# Shaping a nanobody against a Photorhabdus toxin

The target, a type II toxin-antitoxin system RelE/ParE family toxin from Photorhabdus: MSSVIVTPAATRDINRLIDFLYQRDTVAAKSALSIISKHIQALESNVLSGRPTEIYPLFELIIPFGGTGYILLYRELPGSNTRYILAIRHQREINYKH

The starting nanobody: QVQLVESGGGLVQPRGSLRLSCAASGFTYEIIIMSWYRQAPGKEREMVSTISVGRGRKNYSDSVKGRFTISRDNAKNTVYLHMNSLKPEDTAVYYCNAVSVVSEPWGQGTQVTVSS

Predicted structure:
Amino acid sequence: MSSVIVTPAATRDINRLIDFLYQRDTVAAKSALSIISKHIQALESNVLSGRPTEIYPLFELIIPFGGTGYILLYRELPGSNTRYILAIRHQREINYKH
Amino acid sequence: QVQLVESGGGLVQPRGSLRLSCAASGFTYEIIIMSWYRQAPGKEREMVSTISVGRGRKNYSDSVKGRFTISRDNAKNTVYLHMNSLKPEDTAVYYCNAVSVVSEPWGQGTQVTVSS
């Protein structure tokens, strides 16, 4: 059985991304937060898996939203049942903000 | 487990007031957005008001703007809906919703009835 831990840095990323949308469209902000939460839950239940990055043991999951989306970075070590959510960015951002 | 417990509904006369409460408990991760929705018989559930927990940003549907106020008590992890100048069309079941990074539970709902 797998589990998920959302790091404080990833939580700050989610708050930043959602606050940006909330200022422009609160319906979109709530929808985006819901979709992010559902993808995190899917990682927890092992219904979804991200793809490996160039840096072991880091993985990325694409979270589609509208015409764009978010990219979630997580760590999973062999033999561990736990995925650590490290960061989330909008796909148009060049890099993670921490 | 995560829970939202709503209270404060009831029967009220037109132009009356009510305060709804939604107490959140059992969350492992901070709540990011809390919301009030309502559903009248035969209608779809509609957004009434939202509040972002971090920055305290508030939003209201056009139908309640100026009459309803959302507020939050950080110490008790509770959100309120202060409803003033109530109209018969405000009659509905009011639902609380909270979204964290891993969950988005709904409360059981509380009935508000504004007699005509």
């Amino acid at each position: 059985m797998s589990s998920v831990i959302v790091t404080p840095a990833a939580t700050r990323d989610i708050n930043r991304l959602i606050d940006f949308l909330y200022q422009r469209d609160t319906v979109a902000a709530k929808s985006a937060l819901s979709i992010i939460s559902k993808h995190i839950q899917a990682l927890e239940s092992n219904v979804l898996s991200g793809r490996p990055t160039e840096i072991y043991p880091l993985f990325e999951l694409i979270i589609p939203f509208g015409g764009t989306g978010y990219i979630l970075l997580y760590r999973e070590l062999p033999g561990s049942n736990t995925r650590y959510i490290l960061a989330i960015r909008h796909q148009r951002e060049i890099n993670y903000k921490h | 487990q995560v829970q939202l417990v709503e209270s404060g509904g009831g029967l009220v006369q037109p132009r009356g007031s009510l305060r709804l409460s939604c107490a959140a408990s059992g969350f492992t991760y901070e709540i990011i957005i809390m919301s009030w929705y309502r559903q009248a018989p035969g209608k779809e559930r509609e957004m009434v008001s939202t509040i972002s927990v971090g920055r305290g940003r508030k939003n209201y549907s056009d139908s309640v703007k100026g009459r309803f106020t959302i507020s939050r008590d950080n110490a008790k992890n509770t959100v309120y809906l202060h409803m003033n100048s109530l109209k018969p069309e405000d009659t509905a079941v009011y639902y609380c919703n909270a979204v964290s990074v891993v969950s988005e539970p709904w409360g059981q709902g509380t009935q508000v009835t504004v007699s005509s």

The site covers a helical surface of the target, from T11 to Q41, and the strand residues V4 to V6. Below, target residues are marked as such and all others belong to the binder, which is numbered sequentially rather than by an antibody scheme. All structures and binding changes come from a model's predictions, not from measurements.

## Contacts across the three loops

What happens with G54R + V102T + S103A? G54 has no steady contact, while V102 and S103 make backbone hydrogen bonds to target Q41 and S37, respectively.

The modelled interaction gets stronger, and this becomes the best design so far. R54 packs against target N15, while T102 and A103 only brush the surface. The added packing may help, but no single substitution can be credited.

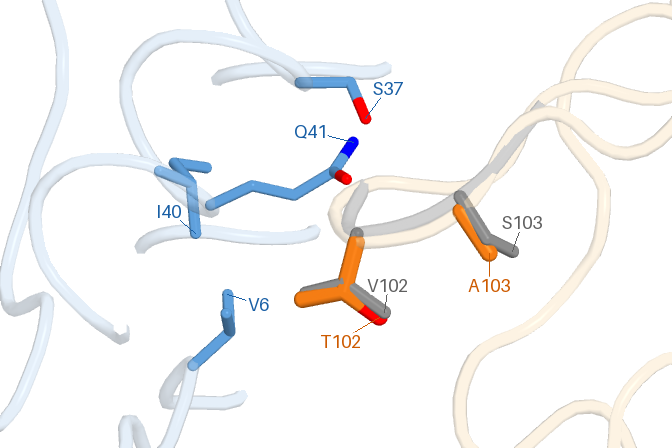
V102T and S103A near target V6, S37, I40 and Q41, with old side chains gray, new ones orange and target residues blue. Only one of the repeated predictions is pictured each time, with dashes for its possible hydrogen bonds; some don't hold up in repeat predictions, and the text doesn't count them.

R57 forms a salt bridge with target D19, a backbone hydrogen bond to target Y22, and packing contacts with target Y22 and Q23. How does R57A fare?

It ranks about the same and is not kept. Alanine retains the contacts with target Y22, and R54 picks up a salt bridge to target D19, which may compensate.

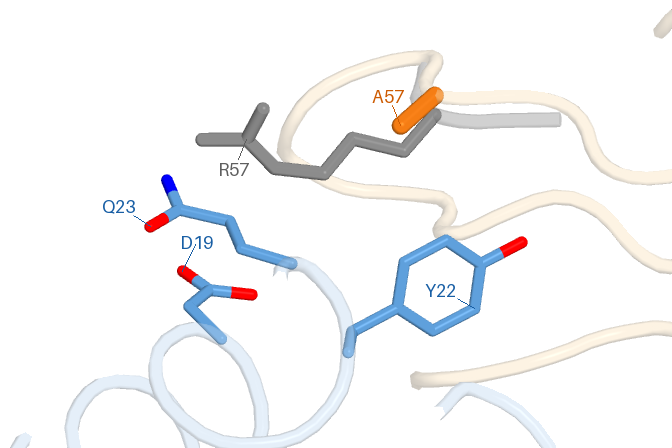
R57A beside target D19, Y22 and Q23.

N97 hydrogen-bonds to target K30. What does N97L do?

The design ranks far worse, so N97 stays. No reliable pose emerges, but leucine cannot accept a hydrogen bond and would plausibly leave the lysine's charge against a nonpolar surface.

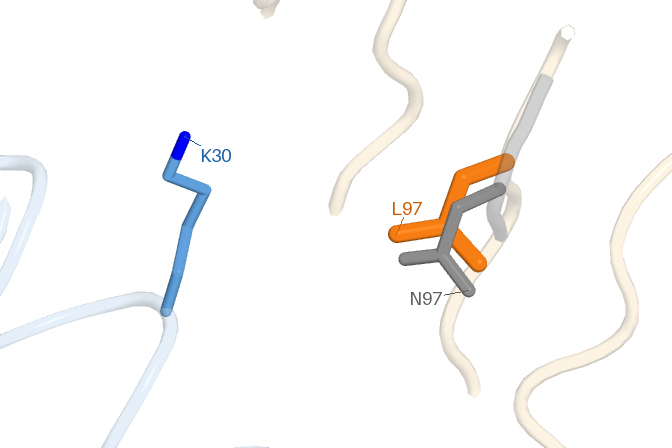
N97L beside target K30.

Y29 rests against target V6 and hydrogen-bonds to its backbone. What follows from Y29R?

The modelled interaction gets much weaker, and tyrosine is retained. R29 only grazes target T11, and E104 loses its salt bridge to target K38. A flexible, charged chain seems a poor replacement for a ring beside valine.

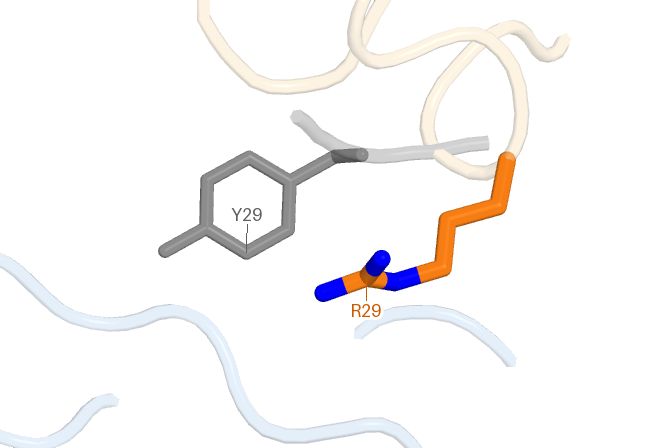
Y29R, with the old binder laid onto the new pose.

I32 touches target N15 and L33, while T50 and N59 pack and hydrogen-bond with target Y22 and T26, respectively. How does I32P + T50Y + N59R compare?

The combination is computed to be highly unfavorable and is dropped. With no dependable pose, the cause is uncertain: proline may distort CDR1, or the larger side chains may crowd the target.

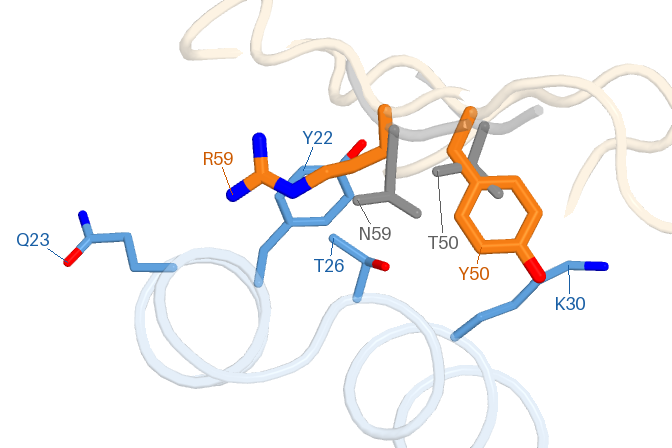
T50Y and N59R near target Y22, Q23, T26 and K30.

What about R57K + S100R + T102Q? R57 contacts target D19, Y22 and Q23, S100 makes a backbone hydrogen bond to target S37, and T102 skims the surface nearby.

This ranks far worse and is discarded, with no trustworthy placement of the binder. Since position 57 tolerates alanine, the CDR3 substitutions are likelier causes, though neither is isolated.

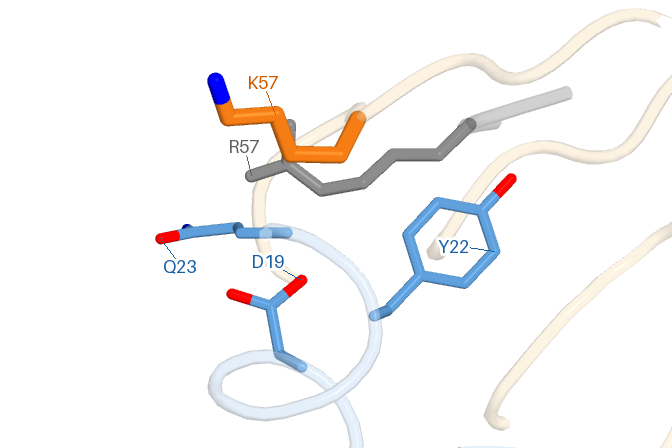
R57K beside target D19, Y22 and Q23.

E104 packs and hydrogen-bonds with target S34 and pairs with the charge of target K38. What is the effect of E104G?

The modelled interaction becomes far weaker, so E104 remains. Glycine makes no steady contact, the pose shifts, and hydrogen bonds from Y37 and N97 to target K30 and from S100 to target S37 disappear. The acid may help position this whole region.

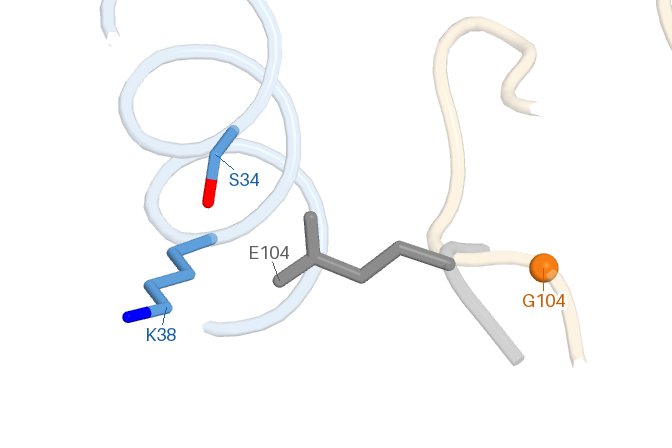
E104G beside target S34 and K38.

## The target strand and the surface around target Y22 and L33

Y29 contacts target V6, R55 forms a salt bridge with target D19, and T102 makes only glancing contact. Where does Y29H + R55Q + T102L rank?

About level with the best design so far, which stands. H29 still packs against target V6 without the hydrogen bond, Q55 touches target D19 without the salt bridge, and L102 settles against target I40 and Q41. Gains and losses may cancel.

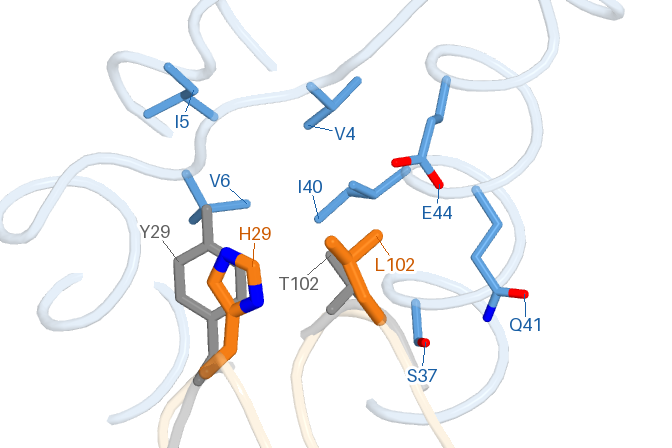
T102L and Y29H near target V4 to V6, I40 and Q41.

S35 grazes target K30, R57 spans target D19, Y22 and Q23, and N59 hydrogen-bonds to target T26. What comes of S35N + R57F + N59E?

The design ranks far worse and is set aside. E59 gains a salt bridge to target K30, but Y37 loses its bond to that lysine, and T50 trades its hydrogen bonds with target Y22 for one with target K30. This rearrangement may cost more than the charge pair provides.

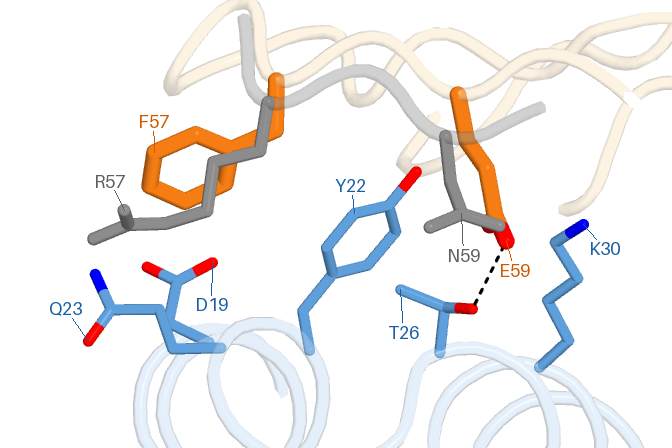
R57F and N59E near target D19, Y22, Q23, T26 and K30.

How does the interface respond to I51W + V99I + V101W? I51 hardly reaches target Y22, V99 lies against target L33, and V101 packs against target V6 and I14.

The set is computed to be strongly unfavorable and is not adopted. No convincing pose is found. Tryptophan may be too large at 101 or disturb the fold at 51, but these effects cannot be separated.

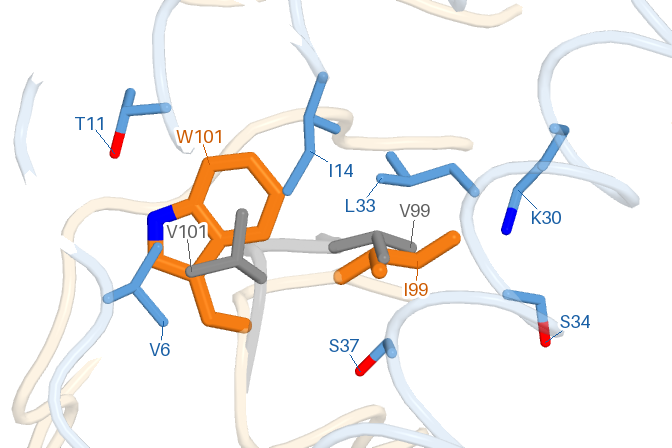
V101W and V99I near target V6, I14, L33 and S37.

What does R57I do, given the arginine's salt bridge to target D19 and contacts with target Y22 and Q23?

The modelled interaction is essentially unchanged, and R57 stays. Like alanine, isoleucine keeps the packing and backbone bond with target Y22, suggesting that this salt bridge is dispensable.

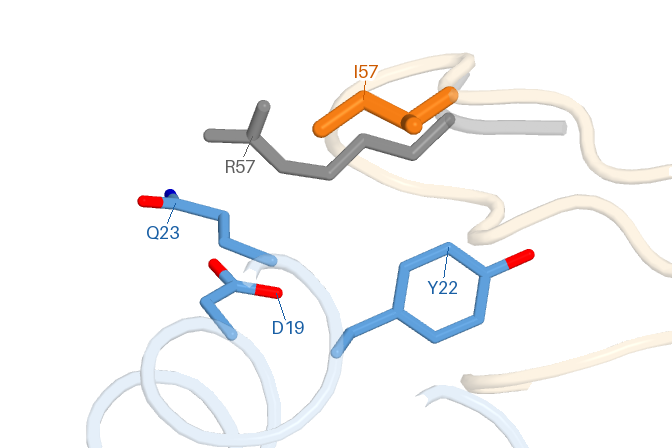
R57I beside target D19, Y22 and Q23.

I32 sits against target N15 and L33. How does I32T fare?

It ranks far worse, so isoleucine is kept. T32 still packs, against target I18 and L33, so the contacts do not readily explain the drop. Burying a hydroxyl among nonpolar side chains may be costly.

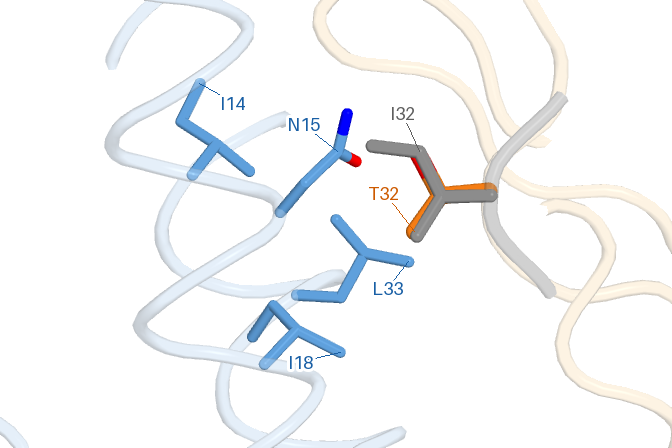
I32T among target I14, N15, I18 and L33.

I51 has only a faint contact with target Y22. What changes with I51L?

The ranking holds about steady, and the substitution is not carried forward. Leucine is just as peripheral, probably explaining the tolerance.

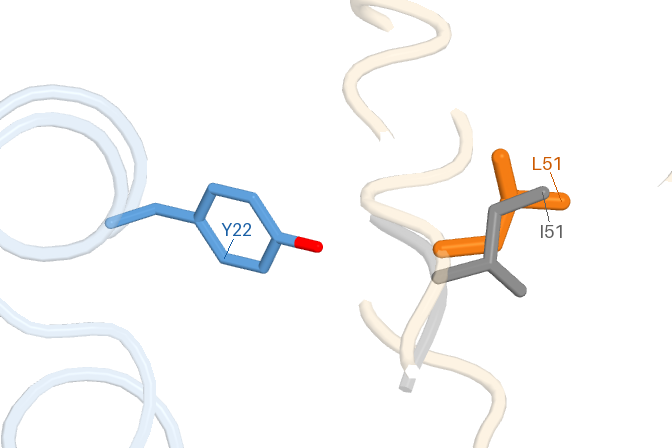
I51L beside target Y22.

## CDR3 and CDR1

E104 engages target S34 and K38. What happens with E104R?

The substitution is computed to be very unfavorable and is rejected. The pose is uncertain, but repulsion between arginine and target K38 is a likely cause.

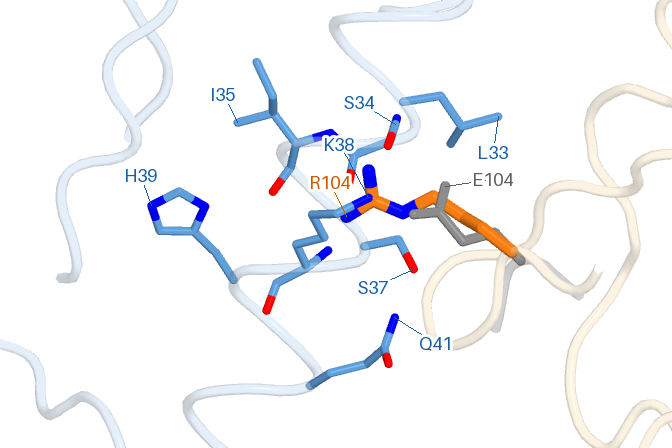
E104R laid onto the earlier design's pose, near target S34, S37, K38 and Q41.

Y29 meets target V6 through packing and a hydrogen bond to its backbone. How does Y29I compare?

The modelled interaction gets much weaker, and Y29 stays. I29 still touches target V6 but lacks the hydrogen bond, and the bonds from Y37 to target K30 and S100 to target S37 vanish. Histidine also lacks tyrosine's bond yet is tolerated in combination, so a flat ring may be what matters.

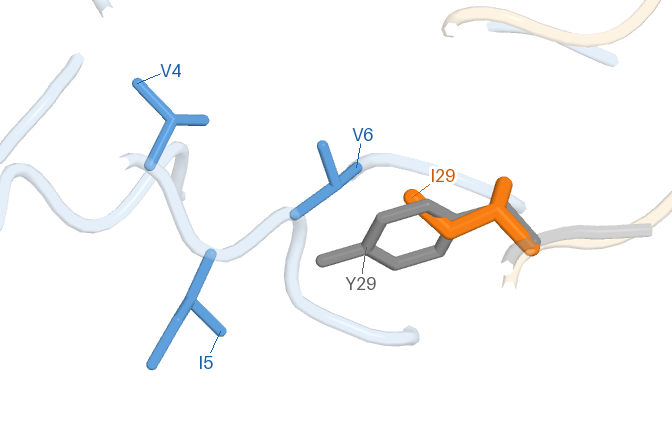
I29 and the Y29 it replaces beside target V4, I5 and V6.

What does E104D do where glutamate hydrogen-bonds to target S34 and forms a salt bridge with target K38?

It ranks better and becomes the best design so far. D104 only lightly touches target S34, S37, K38 and Q41, and Y37 loses its bond to target K30, so the contacts do not explain the gain. Perhaps the shorter acid keeps the charge attraction with less flexibility.

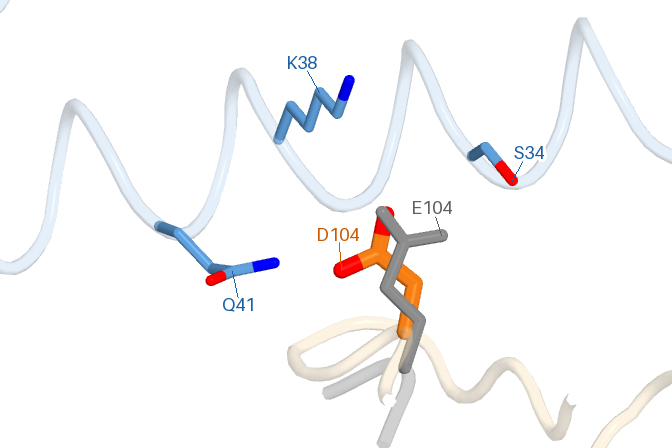
E104D beside target S34, K38 and Q41.

I33 now packs against target Y22, K30 and L33, R57 against target Y22 and Q23, and N59 against target T26. What follows from I33E + R57K + N59S?

The design ranks far worse and is dropped, yielding no reliable pose. A charge at the largely nonpolar contact of position 33 is a plausible cause, though it is not tested alone.

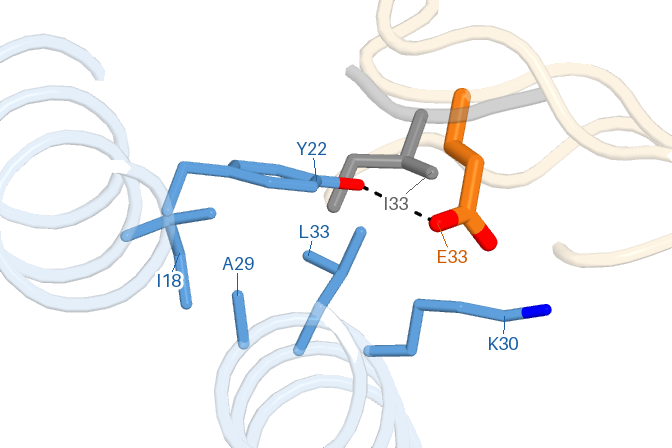
I33E among target I18, Y22, A29, K30 and L33.

V101 packs against target V6 and I14 and makes a backbone hydrogen bond to target S37. What is the effect of V101P?

The modelled interaction gets stronger, and the substitution is kept. Proline preserves these contacts, while E30 gains packing against target T11, and I32 against target I14 and N15. Its ring may hold CDR3 in a shape that lets CDR1 sit closer.

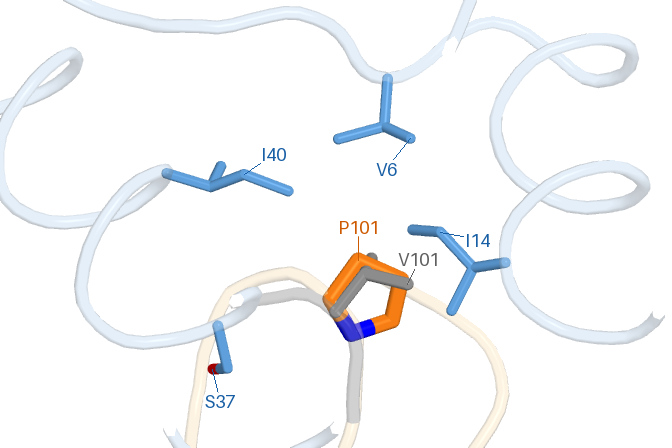
V101P near target V6, I14, S37 and I40.

## The whole interface

The overall best design carries G54R + V101P + V102T + S103A + E104D. It ranks far better than the start, with a confidently predicted interface in which D104 hydrogen-bonds to target S34 and forms a salt bridge with target K38.

Its sequence: QVQLVESGGGLVQPRGSLRLSCAASGFTYEIIIMSWYRQAPGKEREMVSTISVRRGRKNYSDSVKGRFTISRDNAKNTVYLHMNSLKPEDTAVYYCNAVSPTADPWGQGTQVTVSS

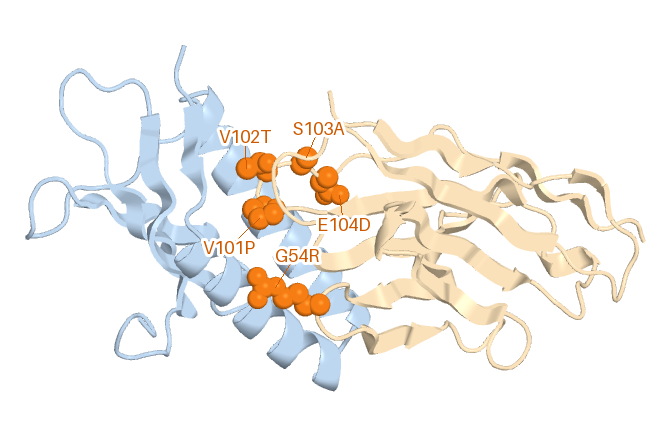
The final complex, target pale blue and binder pale orange, with side chains that differ from the start as orange spheres.

The predictions favor a nonpolar core of I32, I33, V99 and P101 over target V6, I14, I18 and L33, with proline preferred to valine at 101. Around it they favor an aromatic ring at 29 beside target V6, a hydrogen-bond acceptor at 97 for target K30, and an acid, preferably aspartate, at 104 near target K38. T50 and N59 supply polar contacts to target Y22 and T26, though neither is tested alone, while positions 51 and 57 allow some variation.

The predictions argue against a polar residue at 32, leucine at 97, losing the ring at 29, and removing or reversing the charge at 104. Less certainly, since the evidence comes from combinations, they also disfavor a charge at 33 and bulky side chains at 50, 100 and 101.